Side-chain replacements in a nanobody designed against a UPF0147 family protein

The target was a UPF0147 family protein from Candidatus Naiadarchaeales.

Target sequence: MAAKIKVNLINPKVNEIINSLSELIYDQNATQIIRNGALKITNALSNGNGSIEKRKNIALQVLEEMVSDNNLDMRTRTILFSTITLVESLSAE

Starting nanobody binder, numbered sequentially along the chain: QVQLVESGGGSVQAGGSLRLSCAASGYTSSIYSMAWFRQAPGKGDERVAVIMIRSGSTNYADSVKGRFTISQDNAKNTVYLQMNSLKPEDTALYYCASLAPDSSGVVRLNWGQGTQVTVSS

Predicted complex (target, then binder):
Amino acid sequence: MAAKIKVNLINPKVNEIINSLSELIYDQNATQIIRNGALKITNALSNGNGSIEKRKNIALQVLEEMVSDNNLDMRTRTILFSTITLVESLSAE
Amino acid sequence: QVQLVESGGGSVQAGGSLRLSCAASGYTSSIYSMAWFRQAPGKGDERVAVIMIRSGSTNYADSVKGRFTISQDNAKNTVYLQMNSLKPEDTALYYCASLAPDSSGVVRLNWGQGTQVTVSS
Repeated sequence: MAAKIKVNLINPKVNEIINSLSELIYDQNATQIIRNGALKITNALSNGNGSIEKRKNIALQVLEEMVSDNNLDMRTRTILFSTITLVESLSAE
Repeated sequence: QVQLVESGGGSVQAGGSLRLSCAASGYTSSIYSMAWFRQAPGKGDERVAVIMIRSGSTNYADSVKGRFTISQDNAKNTVYLQMNSLKPEDTALYYCASLAPDSSGVVRLNWGQGTQVTVSS
């Protein structure tokens, strides 16, 4: 049961989330806070312990902290909100 | 540990071509993405190209679209940057980056040391 829930790179939704996060990680204009947040989410979804729901909630907490920054440009804010939508749609496979 | 080694740099006249390689080693699992960056003297780093290893999707800086091509050889954990129609403004230190798990399974952003490309007019 737990092995079937383990999130990996084969899951198309997780791959889509990692692709979005890679845009932030490689963005030369991203702050270190945004870059580190994106890495933290990537680790939670691809390398974290526990159920997919637990790791999803960790990812959402980090995303909510990132979007609360009043100094985000609109492009980064848009990427973060679309990433939240993808993470919220994540389910066990 | 994870290592990235660039090769293929050198000097070339404007209009010429070069092909860079970035060989990745020390990975215990699949690389998520790899990228090429460049740093010209007195300028900040520029992201030149990105490839998502599993999907093959690519993204390029506007300054190089149509001239540069990023590609991969998954069997060798190697990406290439084919650089055609080179211009003097392409002169820079080119280096690669990867997003991949380390030996402990922690996803990290890794950097190579770079290879110099010099384009003379």

All structures and binding effects described here were inferred by computation, and none was observed experimentally.

(1) The Ser33Gly+Val107Leu variant was predicted to associate with the target far less readily than the starting design, which remained the template. In CDR1, Ser33 had packed against target Tyr26 and hydrogen-bonded to it, while Val107 in CDR3 had rested on target Thr42 and Asn43. The variant yielded no reliable pose. Removing the serine hydroxyl, enlarging the valine, or both could have been responsible.

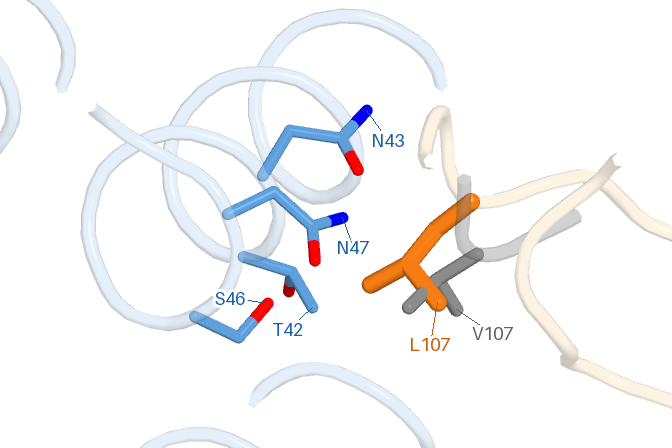
Val107Leu near target Thr42, Asn43, Ser46 and Asn47, with the old side chain in gray, the new one in orange and target residues in blue. Each close-up shows one of several predicted models, with close polar atoms joined by dashes; only those that persist from model to model count as bonds in the text.

(2) Ser29Gly+Leu99Ile raised the predicted affinity and became the template. Position 29 in CDR1 made no persistent contact as either residue. In CDR3, Leu99 had packed on target Ile25 and formed a backbone hydrogen bond to Tyr26, whereas Ile99 packed across Ser22, Ile25 and Tyr26. Isoleucine may have fitted this helical surface better, although a contribution from the more flexible glycine could not be excluded.

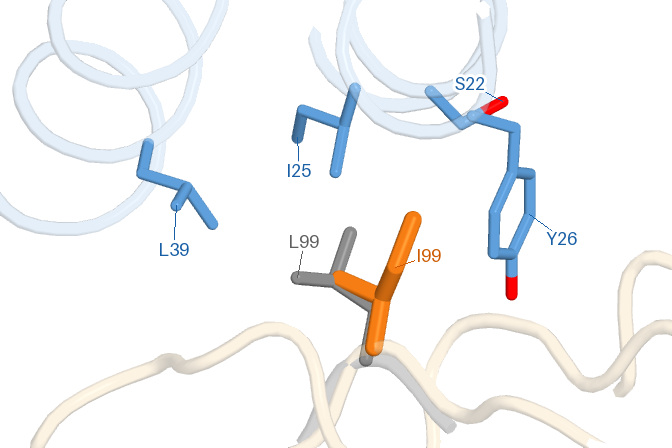
Leu99Ile beside target Ser22, Ile25, Tyr26 and Leu39.

(3) For Ser33Val+Arg108Met, computed affinity decreased sharply relative to the template, and the pair was discarded. Arg108 in CDR3 had only grazed target Leu39, while Ser33 had been closely engaged with target Tyr26. Valine offers a branched, nonpolar side chain with no hydroxyl, making position 33 the likelier cause. The complex could not be modelled with confidence, however, and the two replacements were not separated.

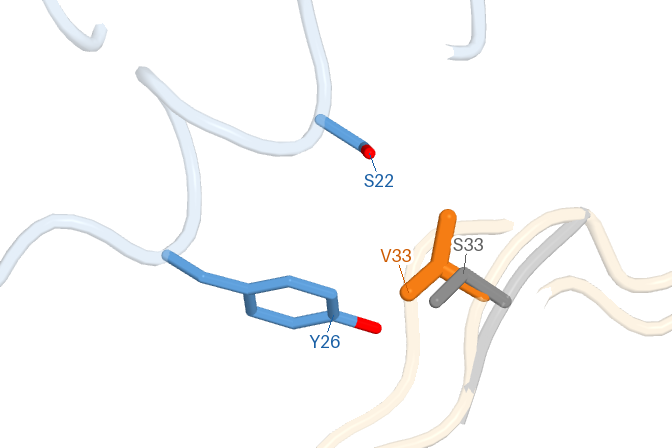
Ser33Val near target Ser22 and Tyr26, with the variant laid onto the earlier design's pose.

(4) When Ser98Gly+Ile99Asn was assessed, it was predicted to bind less strongly than the template, which was kept. Position 98 in CDR3 only brushed target Tyr26 before and after. Asn99 made a backbone hydrogen bond to Tyr26 but lacked the packing of isoleucine on target Ser22, Ile25 and Tyr26. A polar amide was probably a poor substitute on this largely nonpolar patch, though the glycine may also have loosened the loop.

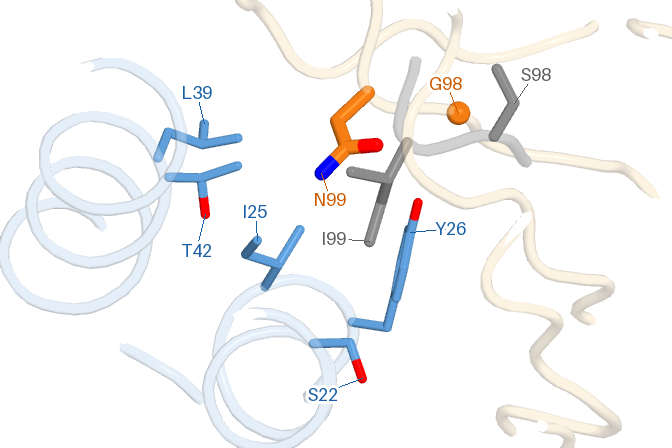
Ser98Gly+Ile99Asn with target Ser22, Ile25, Tyr26, Leu39 and Thr42.

(5) The Val50Ile+Leu109Thr variant showed greatly reduced binding in the model and was not retained. Val50 in CDR2 had packed on target Tyr26, and Leu109 in CDR3 on both Ile25 and Tyr26. No dependable pose emerged for the variant. Isoleucine may have crowded the tyrosine ring, or the shorter, more polar threonine may have left the nonpolar patch uncovered.

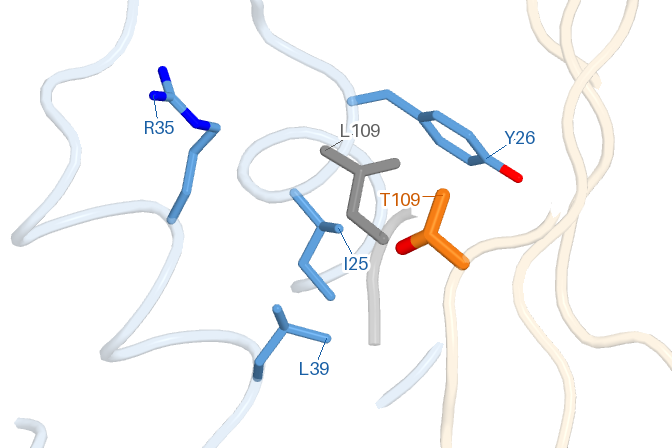
Leu109Thr near target Ile25, Tyr26, Arg35 and Leu39.

(6) Following Gly105Ser+Arg108Leu, the binder was expected to hold the target about as tightly as the template, which stayed in place. Gly105 had lightly touched target Asn43, and serine did the same while also brushing Asn47. Position 108 remained at the margin of target Leu39. Both CDR3 positions appeared peripheral, which would explain why even the loss of a positive charge made little net difference.

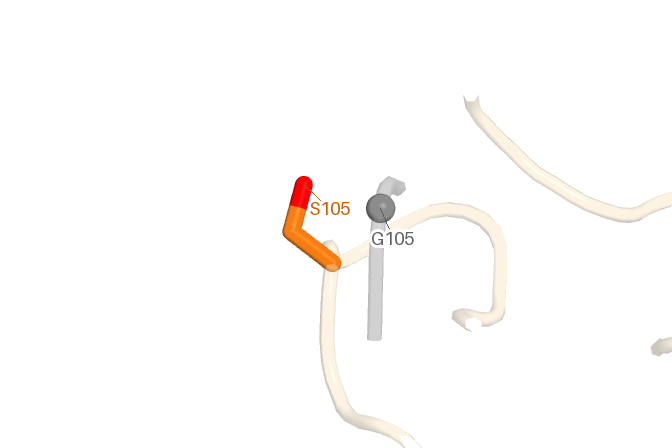
Gly105Ser, with no target residue close enough to be drawn.

(7) The Ser33His variant was predicted to associate less readily than the template and was set aside. Histidine still packed on and hydrogen-bonded to target Tyr26, and it reached Asn19 and Ser22, but the backbone hydrogen bond to Tyr26 disappeared and the pose shifted. Binder Tyr32 lost its hydrogen bond to target Ser46, and binder Val50 left Tyr26. New contacts with target Asn47 and Gln28 evidently did not compensate. The ring was probably too large to preserve the fit that serine allowed.

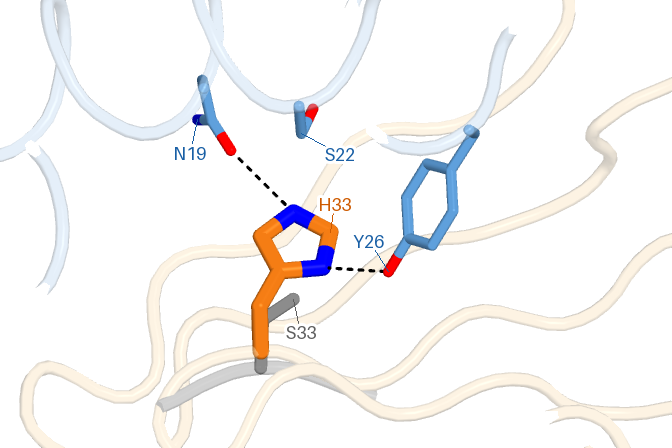
Ser33His with target Asn19, Ser22 and Tyr26, the old binder being laid onto the new pose.

(8) With Ile99Thr+Val107Ala, predicted affinity was lowered far below that of the template, which was kept. Thr99 packed on target Tyr26 and Leu39 but no longer on Ser22 or Ile25. Ala107 gave up the packing and backbone hydrogen bond of valine at target Asn43 and only skimmed Asn36 and Leu39. The binder shifted, and its Tyr32, Ser33 and Met52 each lost a contact. Shrinking both CDR3 side chains may have removed support that held the loop in position.

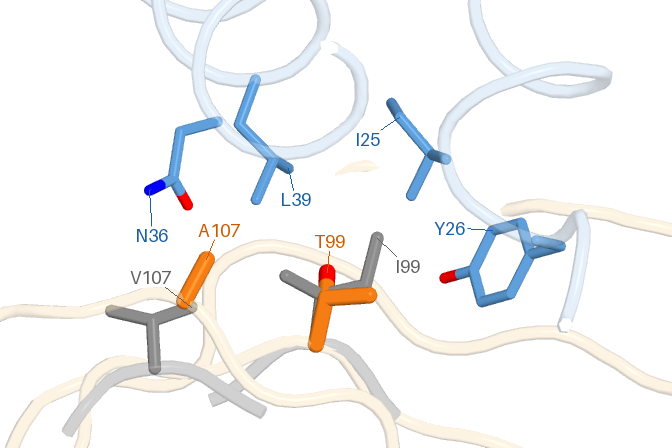
Ile99Thr+Val107Ala with target Ile25, Tyr26, Asn36 and Leu39, the old binder being laid onto the new pose.

(9) Variant Ile99Val+Leu109Val had a much lower computed affinity than the template and was dropped. Both original residues had packed on target Ile25 and Tyr26, and no trustworthy pose was obtained once they were shortened. Because valine is also hydrophobic, the result suggested that reach or shape mattered at one or both positions, beyond nonpolar character alone.

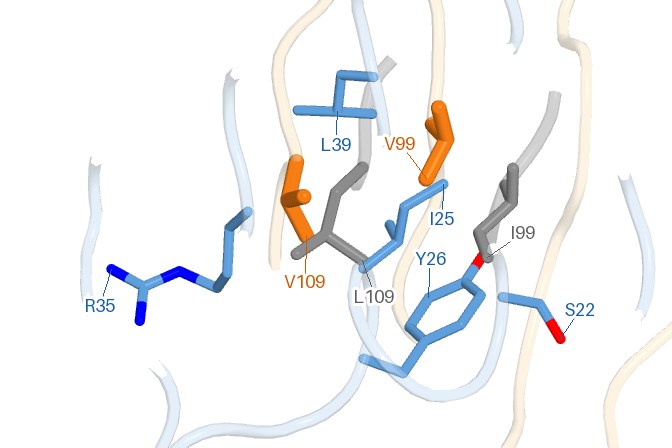
Ile99Val+Leu109Val near target Ser22, Ile25, Tyr26, Arg35 and Leu39.

(10) On assessment, Val107Gln was predicted to bind less strongly than the template and was not adopted. Glutamine still packed on target Asn43, but the backbone hydrogen bond to that residue was lost. Elsewhere, binder Met52 withdrew from target Asn19 and binder Ile99 from Ser22, while contacts appeared at target Tyr26, Gln28 and Arg35. The long, flexible amide seemed to seat the loop less well than compact valine, despite the polar surroundings.

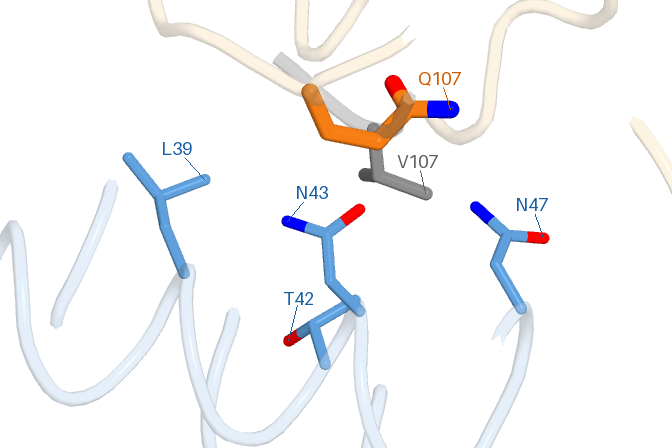
Val107Gln beside target Leu39, Thr42, Asn43 and Asn47.

(11) The Pro101Arg variant showed greatly improved binding in the model and became the template. Proline at this CDR3 position had made no lasting contact, whereas arginine hydrogen-bonded to target Asn43 and Ser46. Binder Ser33 also gained a hydrogen bond to target Ser22, and binder Ala97 packed on Tyr26. A long side chain with several hydrogen-bond donors apparently suited the neutral, polar end of this target helix. Relief of the backbone restraint imposed by proline may have helped too.

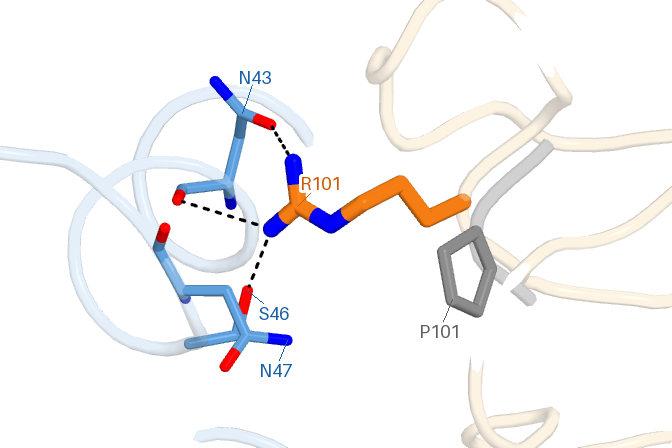
Pro101Arg with target Asn43, Ser46 and Asn47.

(12) After Ser33Ala+Arg101Val, the binder was expected to hold the target far less tightly, and the template was unchanged. Neither new side chain could reproduce the hydrogen bonds of the old one, from Ser33 to target Ser22 and Tyr26 or from Arg101 to target Asn43 and Ser46. The pose became too uncertain to interpret, and the loss could not be apportioned between the two sites.

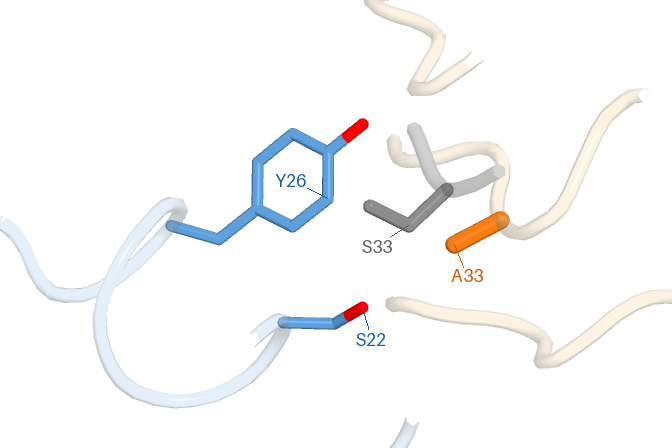
Ser33Ala near target Ser22 and Tyr26.

(13) The Arg101Ser variant was predicted to associate much less readily than the template and was discarded. Serine hydrogen-bonded to target Asn47 in place of Asn43 and Ser46. Binder Tyr32 left target Ile18, Ser33 lost its bond to target Ser22, and Ile99 lost a backbone bond to target Tyr26, although contacts formed at target Gln28 and Asn47. Since serine is also polar and free of the proline ring, the advantage of arginine probably lay in its reach and its guanidinium group.

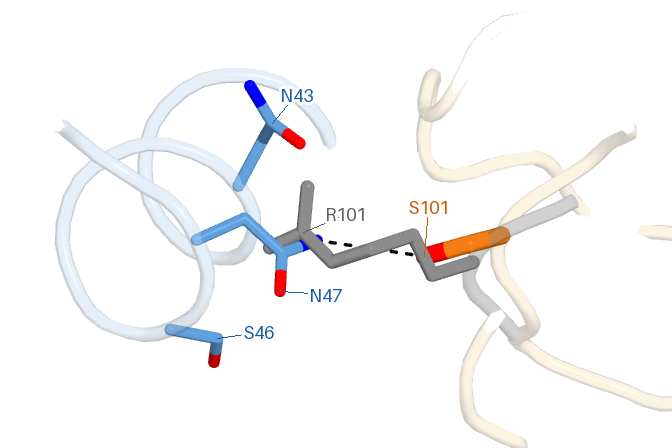
Arg101Ser with target Asn43, Ser46 and Asn47.

(14) Tyr32Leu+Arg54Ala raised the predicted affinity and was carried forward as the template. In CDR1, Tyr32 had packed on target Ile18, Thr42 and Ser46 and hydrogen-bonded to Ser46, whereas leucine only packed on Ser46. In CDR2, Arg54 had grazed target Asn15, and alanine grazed Leu9. Binder Met52 now reached target Ile18, and framework Asp45 packed on and made a backbone hydrogen bond to target Gln28, but the bonds from Ser33 to target Ser22 and from Ile99 to target Tyr26 were lost. These exchanges did not clearly explain the gain, and neither replacement could be credited alone.

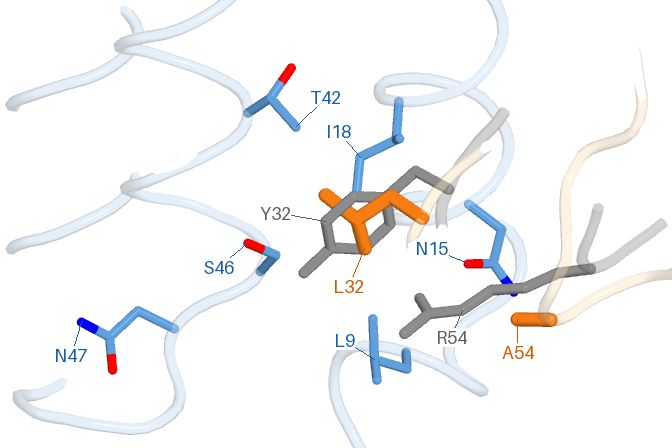
Tyr32Leu+Arg54Ala with target Leu9, Asn15, Ile18, Thr42, Ser46 and Asn47.

(15) For Leu32Asn, computed affinity decreased steeply relative to the template, so leucine was retained. Asparagine abandoned the packing on target Ser46 and made only glancing contact with Ile18, Asn19 and Ser22, while binder Met52 lost its packing on target Ser22. Leucine and asparagine are similar in size, which suggested that this position needed the nonpolar surface offered by leucine or the tyrosine ring.

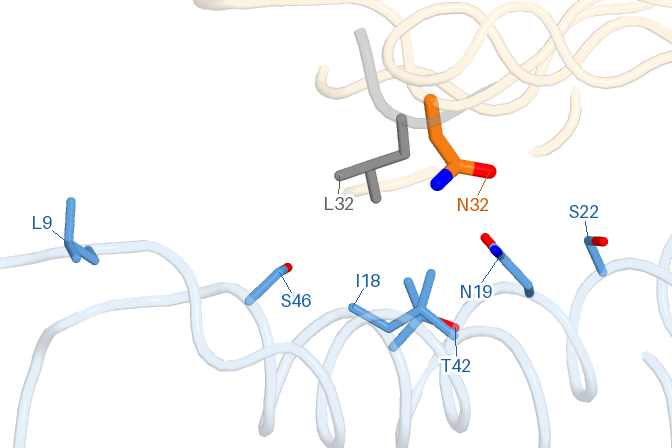
Leu32Asn with target Leu9, Ile18, Asn19, Ser22, Thr42 and Ser46.

(16) When evaluated, Val107Tyr was predicted to bind less strongly than the template, which was kept. Valine had packed on target Thr42 and Asn43. Tyrosine spread over Asn43, Ser46 and Asn47 and made a backbone hydrogen bond to Asn43. However, binder Leu32 lost its packing on target Ser46, and binder Arg101 exchanged its bonds to target Asn43 and Ser46 for one to Asn47, which binder Gly105 also engaged. The bulky ring appeared to win its contacts by displacing more valuable ones.

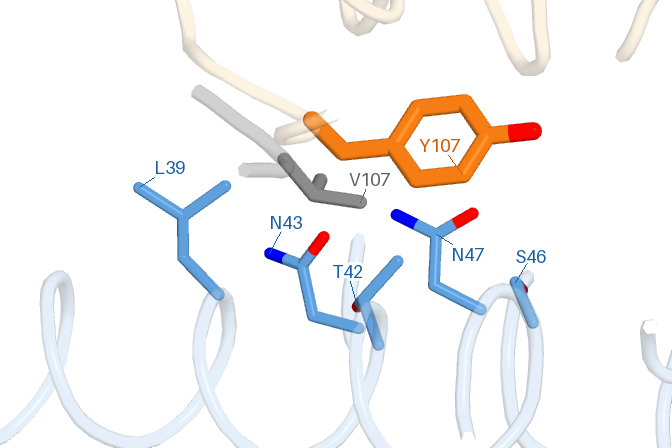
Val107Tyr with target Leu39, Thr42, Asn43, Ser46 and Asn47.

(17) The Ala35Arg+Arg108Lys variant showed much weaker binding in the model and was not retained. Lys108, like arginine, only grazed target Leu39. The new arginine at binder position 35, in CDR1, still packed on target Tyr26 and formed a salt bridge with Glu23, but binder Arg47 and Val50 both lost their packing on Tyr26. Contacts with target Gln28 were rearranged, and binder Ile99 regained its backbone bond to Tyr26. Crowding around the tyrosine probably outweighed the salt bridge, although the replacements were not tested separately.

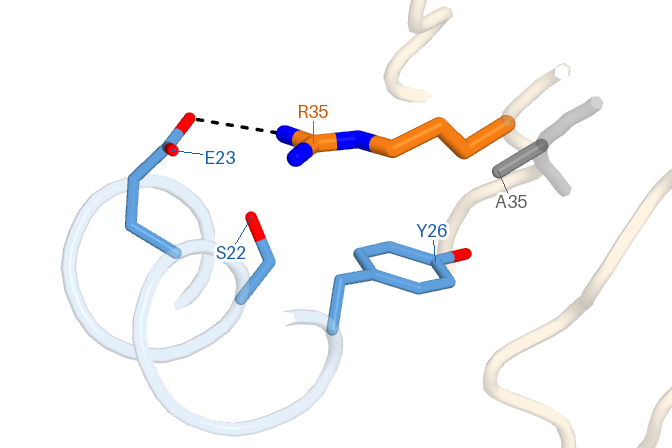
Ala35Arg with target Ser22, Glu23 and Tyr26.

The best design was variant 14, which carried Ser29Gly+Tyr32Leu+Arg54Ala+Leu99Ile+Pro101Arg. It had a confidently modelled interface and was predicted to bind far better than the starting design.

Final sequence: QVQLVESGGGSVQAGGSLRLSCAASGYTGSILSMAWFRQAPGKGDERVAVIMIASGSTNYADSVKGRFTISQDNAKNTVYLQMNSLKPEDTALYYCASIARDSSGVVRLNWGQGTQVTVSS

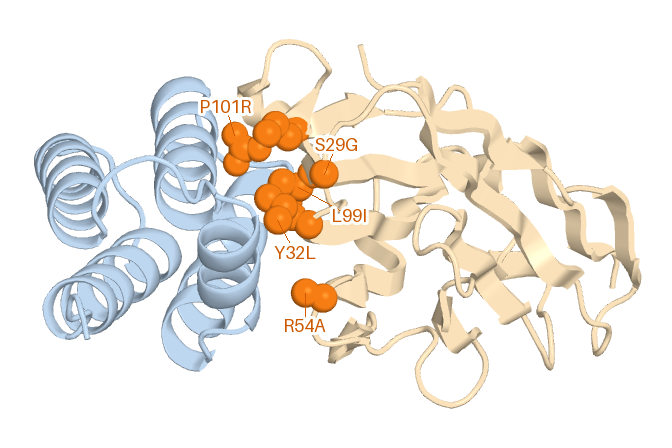
The whole final complex, with the target in pale blue, the binder in pale orange and the side chains that differ from the start as orange spheres.

Overall, the predictions favored a binder that closely enclosed target Tyr26, using Ser33, Ala35, Phe37, Arg47, Val50, Ala97, Ile99 and Leu109. They favored a small hydrogen-bonding serine at position 33, a small residue at 35, and full-length aliphatic side chains at 99 and 109, which also covered target Ile25. Apart from Ser33His, the evidence at these positions came from paired replacements. Around this core, binder Met52 packed on target Ile18, Asn19 and Ser22, binder Asp45 and Phe37 met target Gln28, and binder Arg47 formed a salt bridge with target Glu23 despite lying near the like charge of target Arg75.

At target Thr42, Asn43 and Ser46, the predictions favored a long hydrogen-bond donor at binder position 101, where arginine gave the clearest single gain, together with compact valine at 107 and a nonpolar side chain such as leucine at 32. Binder positions 105 and 108 appeared more permissive. The changes to avoid were added bulk beside target Tyr26, shorter or polar residues over target Ile25, a small polar residue at binder position 32 or 101, and large side chains at 107. New hydrogen bonds or salt bridges did not improve predicted binding when they came from side chains that displaced well-placed neighbors.